# Designing a nanobody against a bacterial glyoxalase-family protein

Target sequence: MSLLASQQLKVFVPARDYAVSQQFYRALGFLQEDEVGHVTCFRHGAQCAFLLQDFYVRELAENLMLHLWVDDADAWWQHVHDSELTMHFQVTCSAPEDRPWGARDFTLHDPSGVLWRIGHPL

Starting nanobody sequence: QVKLEESGGGSVQAGGSLRLSCAASGHIGRILTMGWFRQVPGKEREGVARILTVVDKPWYADSVRDRFTISQDNAKNTVYLQMNSLKLEDTAIYYCTLVGRGVRNPGERVEVWGQGTQVTVSS

Backbone model:
């Protein structure tokens, strides 16, 4: 057993409106776990999780970028589209594009201005 | 096969109220959104109100905001549109619509439209 073994790495994600952000991430497809100390863990599959925090500073939120590596970015985009997520939460979402650096991805802002890039390798 | 059962239309004087209902039945895997579009003859359909069912989050067109309220009963796969302070320009055919997923293929987009319900507002 390694002395420096690790288990998980999770990022704190700010929320302008904590309840609205919780709705957004459930609608996007994350599993909402129990709240602990004004922080709620959101999980997707075995390997992806973040900590939604009832805390907001605009410059912090708008400079935070998360990169979600998925099997099929087009399927994720289709889910955002079919769920009418951008309309319901007044957020922006780009169309998937092939990038010069060898990925196909799209961008999605959360309700607090946090930027997600959701993509898969080419 | 998925079917939408619509009810609640009719005629009312300006300033009055009506309530529309739409119940989904049949073999649906997962419902994502439900709600109404409307169409005045000779014009394009426009969205009126939508609900993102899993999180119970409504959306309204600007023209109906604060006058119309959409709600749902998840146990019955039913949505309701409460239409208050009705105006002459609200006269249209109101179509219930649903977007969801297939039972056998969760990636399949399923889109269903009702037959439409006439709403007529008179002065």
């Amino acid at each position: 057993m390694s002395l420096l073994a690790s288990q998980q790495l999770k990022v704190f994600v700010p929320a302008r409106d904590y309840a609205v952000s919780q709705q957004f991430y459930r609608a996007l497809g994350f599993l909402q776990e129990d709240e602990v100390g004004h922080v709620t863990c959101f999980r997707h599959g075995a390997q992806c999780a973040f900590l939604l925090q009832d805390f907001y500073v605009r410059e912090l939120a708008e400079n935070l970028m998360l990169h979600l590596w998925v099997d099929d970015a087009d399927a994720w985009w289709q889910h955002v589209h079919d769920s009418e997520l951008t309309m319901h939460f007044q957020v922006t979402c780009s169309a998937p594009e092939d990038r010069p650096w060898g990925a196909r991805d799209f961008t999605l802002h959360d309700p607090s201005g946090v930027l997600w890039r959701i993509g898969h390798p080419l | 096969q998925v079917k939408l059962e619509e009810s609640g239309g009719g005629s009312v004087q300006a300033g009055g109220s009506l309530r529309l209902s739409c119940a989904a039945s049949g073999h649906i895997g997962r419902i994502l959104t439900m709600g109404w579009f409307r169409q005045v003859p000779g014009k394009e359909r426009e969205g009126v109100a939508r609900i993102l069912t899993v999180v119970d989050k409504p959306w309204y067109a600007d023209s109906v905001r604060d006058r119309f309220t959409i709600s749902q009963d998840n146990a019955k796969n039913t949505v309701y549109l409460q239409m208050n302070s009705l105006k002459l320009e609200d006269t249209a055919i109101y179509y219930c619509t649903l977007v969801g997923r297939g039972v056998r293929n969760p990636g399949e987009r399923v889109e269903v439209w009702g037959q439409g319900t006439q709403v007529t507002v008179s002065s």

The target is a bacterial glyoxalase/fosfomycin resistance/dioxygenase domain-containing protein. The site is mostly helical and includes target Q23, R26 and A27, along with a stretch containing H79, D82, S83, the loop residue E84, M87, H88 and F89. The binder, a 123-residue nanobody, meets it with all three binding loops, CDR1, CDR2 and CDR3.

All structures and binding effects here are computed rather than measured. Numbering is sequential along each chain and follows no antibody scheme. Residues belong to the binder unless identified as the target's, and each candidate is compared with the current lead, the best design so far.

## CDR1 and CDR2 across the site

Problem: Does T33R push the affinity of the starting design up or down?

Solution: Sharply down, the prediction says. In CDR1, T33 rests against target S83 and E84. Arginine adds a salt bridge to target E84 and a hydrogen bond to the backbone of target D82. Elsewhere, however, V54 leaves target A27, and the V55 backbone loses its hydrogen bond to target Q23. Accommodating the long side chain may cost more than its new bonds repay.

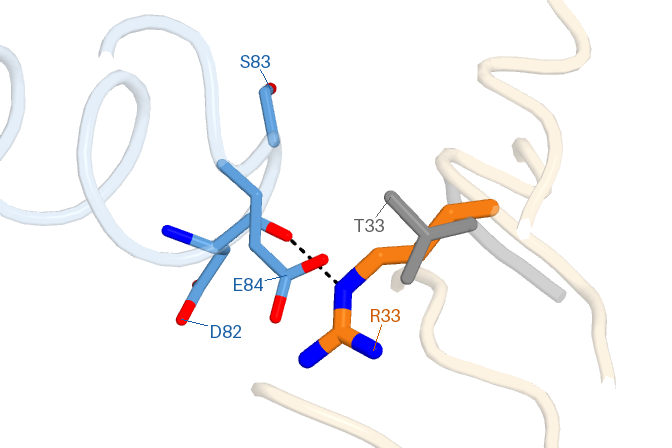
T33R beside target D82, S83 and E84, with the old side chain gray, the new one orange and target residues blue. Here and below, any dashes link polar atoms that lie close in one sampled model; the text counts only contacts that most of the models share.

Problem: What is the net effect on binding when the current lead takes the change V54E?

Solution: A predicted net gain. In CDR2, V54 lies against target A27, whereas glutamate makes no lasting target contact. Meanwhile, L32 gains contact with target S83. The loops may settle more favorably, though the contacts do not fully explain the gain. V54E is carried forward.

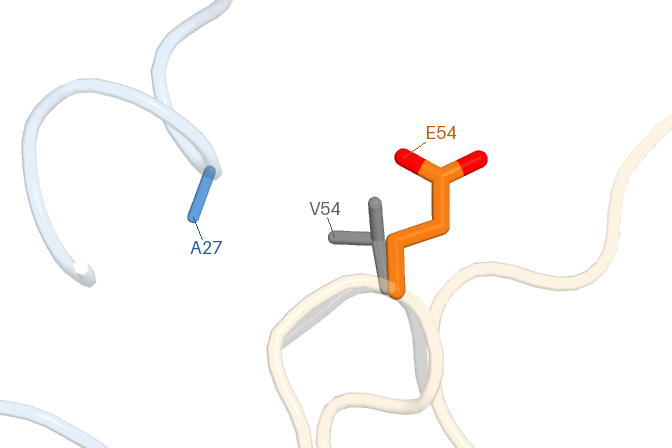
V54E shown with target A27.

## CDR3 and CDR2 along the target's H79 to F89 stretch

Problem: What is R101H likely to do to binding?

Solution: Likely diminish it greatly, according to the model. In CDR3, R101 lies against target D82 and forms a salt bridge with it. Histidine only grazes target H79 and D82. Shorter and usually neutral, it probably lacks both the reach and the charge to pair with the aspartate.

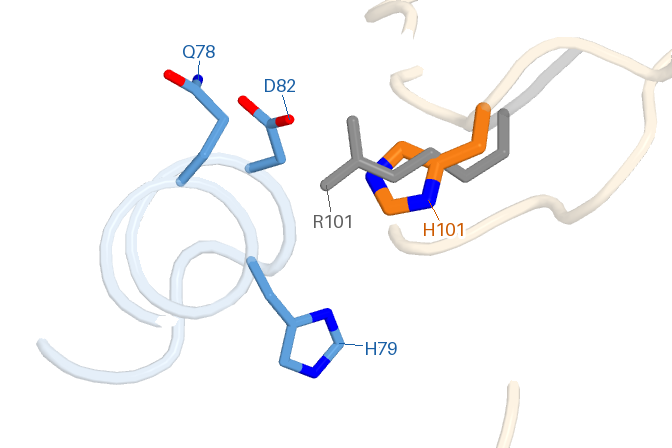
R101H shown with target Q78, H79 and D82.

Problem: What would you expect L52T to do to the strength of binding, if anything?

Solution: It is expected to weaken it severely. In CDR2, L52 nestles among target A27, S83, H88 and F89. Smaller, more polar threonine may fill that space poorly, but this candidate cannot be placed reliably on the target, so its contacts are unknown.

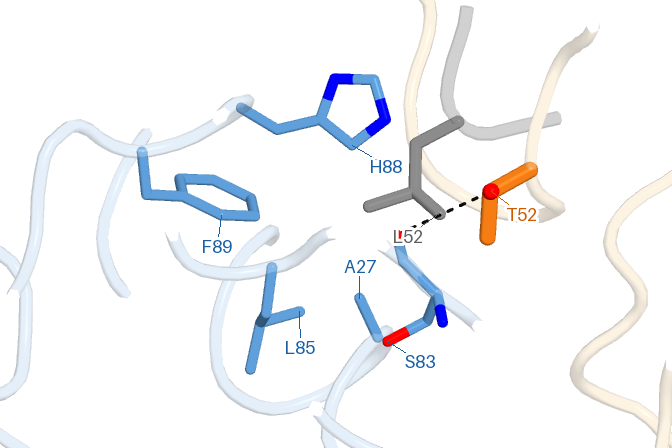
L52T shown with target A27, S83, H88 and F89.

Problem: Does R50H move affinity up or down?

Solution: Far down, as modelled. In CDR2, R50 forms a salt bridge with target E84 and leans on target M87. Histidine loses both and merely brushes target H88, while L32, T33 and L52 also give up some packing. The arginine seems to help seat its neighbors as well as supply a charge.

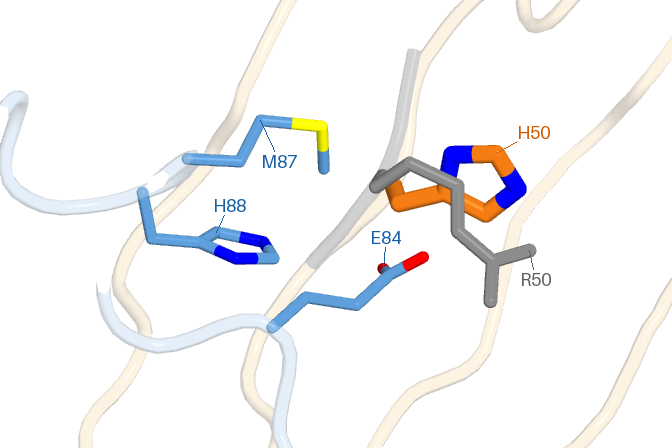
R50H shown with target E84, M87 and H88.

## Side chains around target D82, S83 and E84

Problem: What is the net effect of T33S on binding?

Solution: A computed net loss. In the current lead, T33 both hydrogen-bonds to target E84 and sits snugly against it. Serine, which lacks threonine's methyl group, keeps only the bond. R50 and K57 gain interactions, but L52 parts from target A27 and V99 from target D82. Nonpolar bulk appears to matter at position 33.

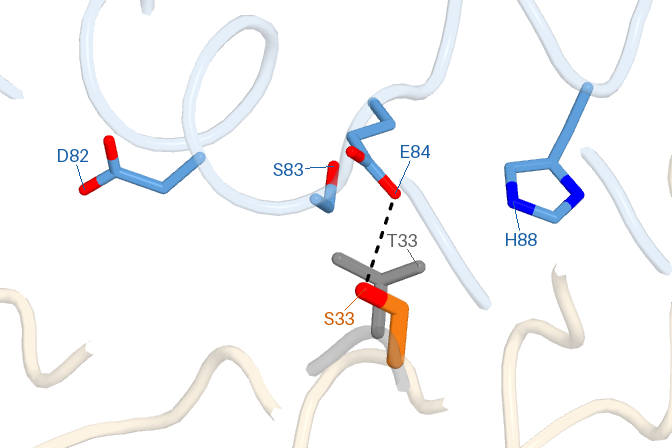
T33S shown with target D82, S83, E84 and H88.

Problem: What is T33V likely to do to binding?

Solution: It is predicted to enhance it. Valine keeps threonine's branched shape but replaces the hydroxyl with a methyl group. It gives up the hydrogen bond and fits against both target S83 and E84, although L52 loses contact with target A27. Together with the serine result, this suggests that compact packing matters more here than hydrogen bonding. The current lead becomes T33V+V54E.

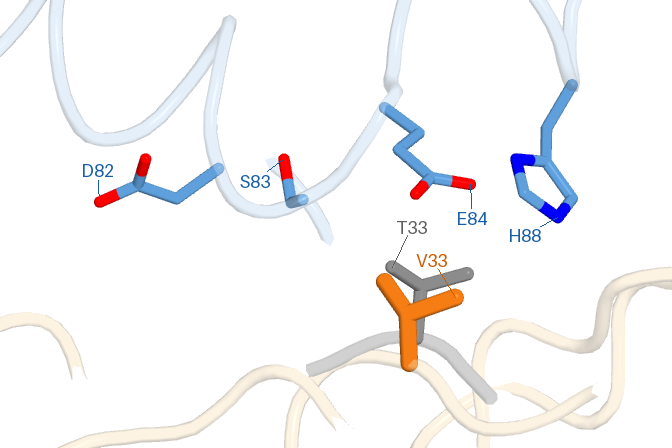
T33V shown with target D82, S83, E84 and H88.

Problem: How would you expect V99G to affect binding strength, if at all?

Solution: The model expects weaker binding. In the current lead, V99 of CDR3 makes only glancing contact with target D82. Glycine has no persistent contact, and V33 slips off target S83. Valine may support the surrounding structure in a way that flexible glycine cannot.

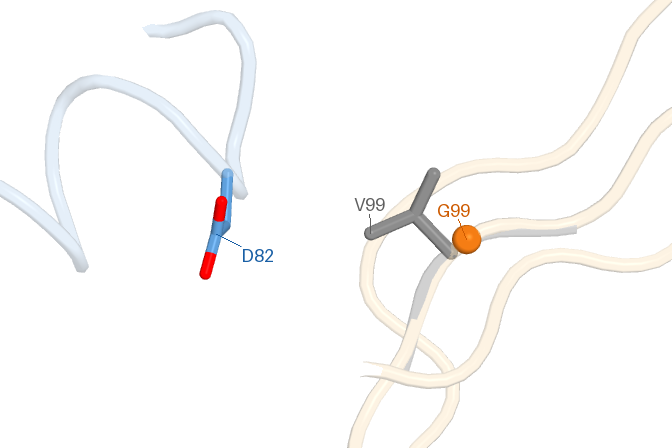
V99G shown with target D82.

Problem: Does V33R send affinity up or down?

Solution: Down, by prediction. Valine's fit against target S83 is lost, while arginine again bonds to the backbone of target D82 and forms a salt bridge with target E84. This time L52 loses contact with target F89. In both backgrounds, arginine here seems to win local bonds at the expense of CDR2.

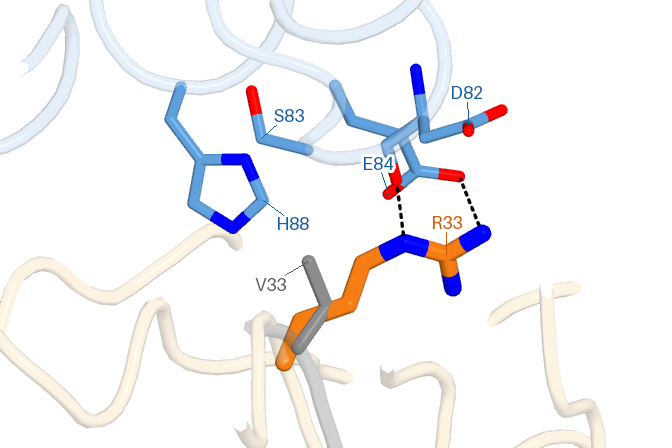
V33R shown with target D82, S83, E84 and H88.

## CDR2 at target H88 and F89

Problem: What is the net effect on binding when the current lead is altered by L52F?

Solution: A large predicted loss. Leucine now contacts target S83, H88 and F89, whereas the phenylalanine candidate has no dependable bound arrangement. Its rigid ring may be too bulky. Since threonine also fares badly, the position seems to require a particular size and shape as well as hydrophobicity.

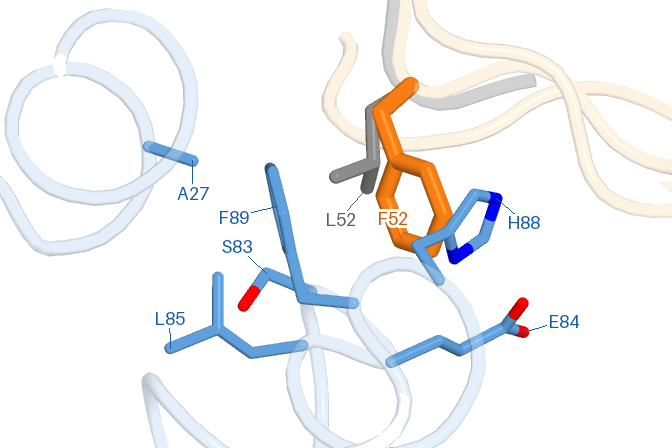
L52F overlaid on the earlier design's pose, with target A27, S83, H88 and F89.

## CDR3 and CDR1 near target H79 and D82

Problem: What is R101H likely to do to binding now that the current lead carries T33V+V54E?

Solution: Predicted binding again falls steeply. The salt bridge and packing between R101 and target D82 disappear, and histidine finds no stable partner. The improvement at position 33 apparently does not make this arginine dispensable.

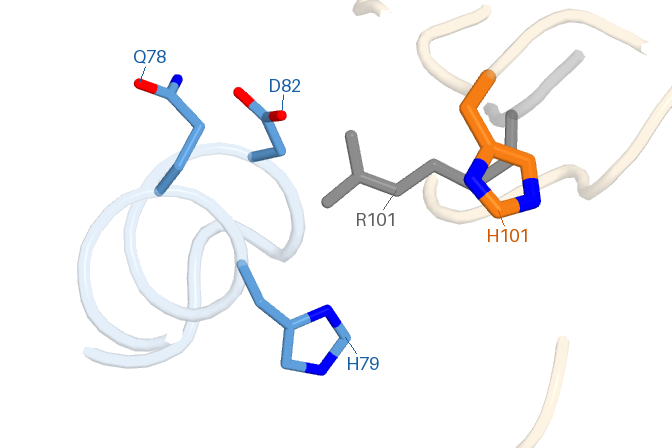
R101H in the T33V+V54E background, with target Q78, H79 and D82.

Problem: What, if anything, would you expect R109N to do to binding strength?

Solution: Weaken it, in the model. Like R101, R109 of CDR3 lies against target D82 and forms a salt bridge with it. Asparagine stays in contact but offers a hydrogen bond instead. R101 gains a hydrogen bond to target H79, while L52 leaves target S83. Neutral hydrogen bonding seems an incomplete substitute for the charge pair.

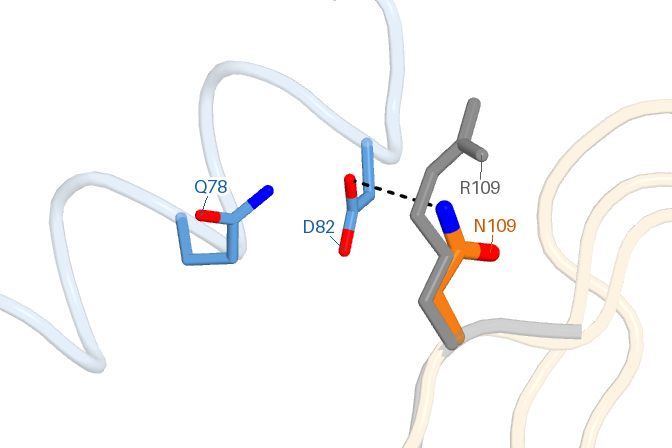
R109N shown with target Q78 and D82.

Problem: Does R30L push affinity up or down?

Solution: Computed affinity goes far down. In CDR1, R30 only skims target H79, and leucine holds no regular contact. These contacts do not explain so large a loss, though a role in loop shape or longer-range electrostatics is possible.

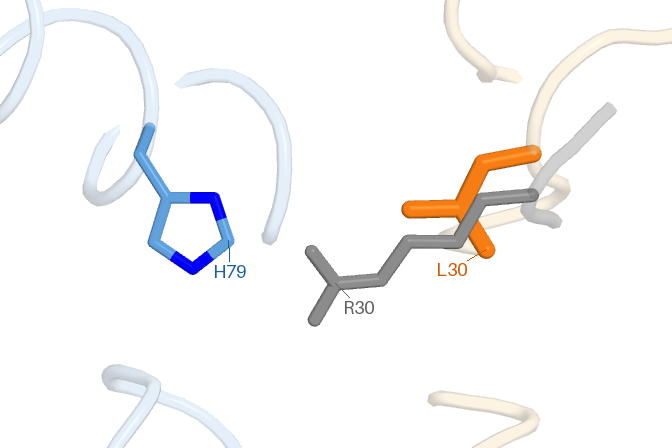
R30L shown with target H79.

## The arginines facing target E84 and D82

Problem: What net effect does R50G have on binding?

Solution: A large net loss is predicted. Removing the side chain removes the salt bridge to target E84 and the contact with target M87, leaving a faint touch on target H88. The D56 backbone gains a hydrogen bond to target Q23, but L52 loses target S83. As with histidine, the missing reach and charge are the likely cause.

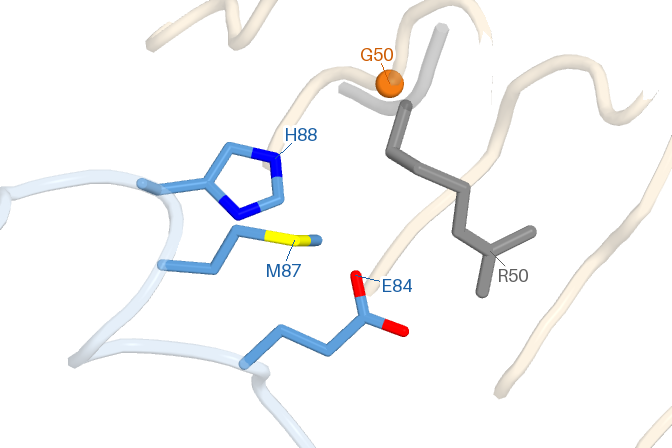
R50G shown with target E84, M87 and H88.

Problem: What is R109L likely to do to binding?

Solution: It is expected to diminish it greatly. Leucine still rests against target D82 but cannot form arginine's salt bridge. Here too, the D56 backbone bonds to target Q23 and L52 leaves target S83. The loss exceeds that with asparagine, suggesting that this carboxylate prefers a positive partner, then a polar one, and a nonpolar one least.

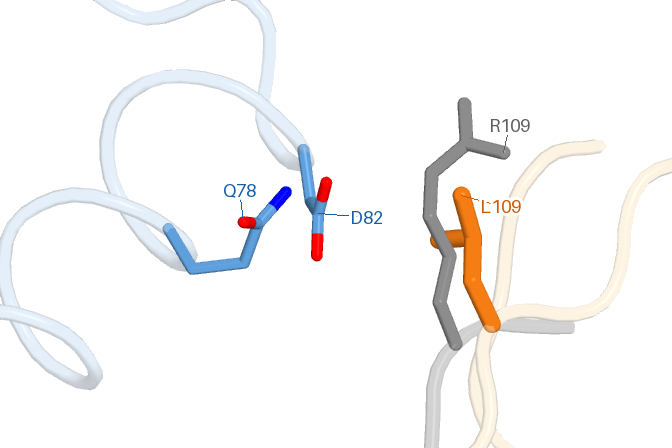
R109L shown with target Q78 and D82.

## The whole interface

The best design is T33V+V54E. Its predicted binding is far better than that of the starting nanobody, and its interface is modelled with confidence.

Final sequence: QVKLEESGGGSVQAGGSLRLSCAASGHIGRILVMGWFRQVPGKEREGVARILTEVDKPWYADSVRDRFTISQDNAKNTVYLQMNSLKLEDTAIYYCTLVGRGVRNPGERVEVWGQGTQVTVSS

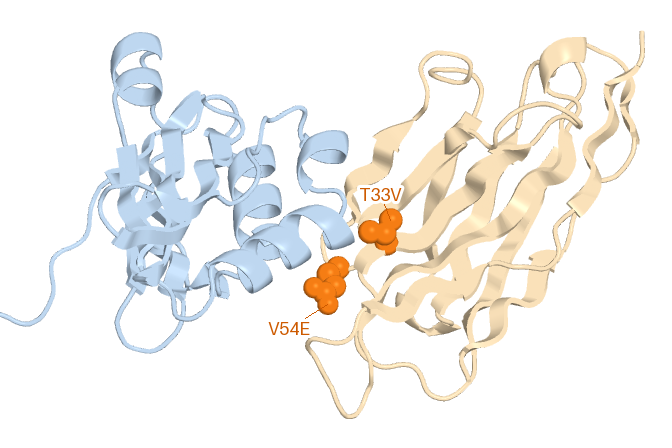
The final complex, with the target pale blue, the binder pale orange and the T33V and V54E side chains as orange spheres.

The predictions favor long, positive side chains opposite the target's acidic residues: R101 and R109 at target D82, and R50 at target E84. Alongside them, they favor closely fitted nonpolar groups, with valine at position 33 against target S83 and E84, and leucine at 52 against target S83, H88 and F89. Glutamate is preferred to valine at 54, and R30 and V99 are worth keeping, although all three make little direct contact. L32, V55, K57 and W59 complete the modelled interface, but their alternatives are untested.

The predictions argue against replacing those arginines with shorter, neutral residues, making position 52 smaller and polar or larger and aromatic, and putting glycine at 99. At position 33, they disfavor both serine and arginine, even though each can bond to target E84.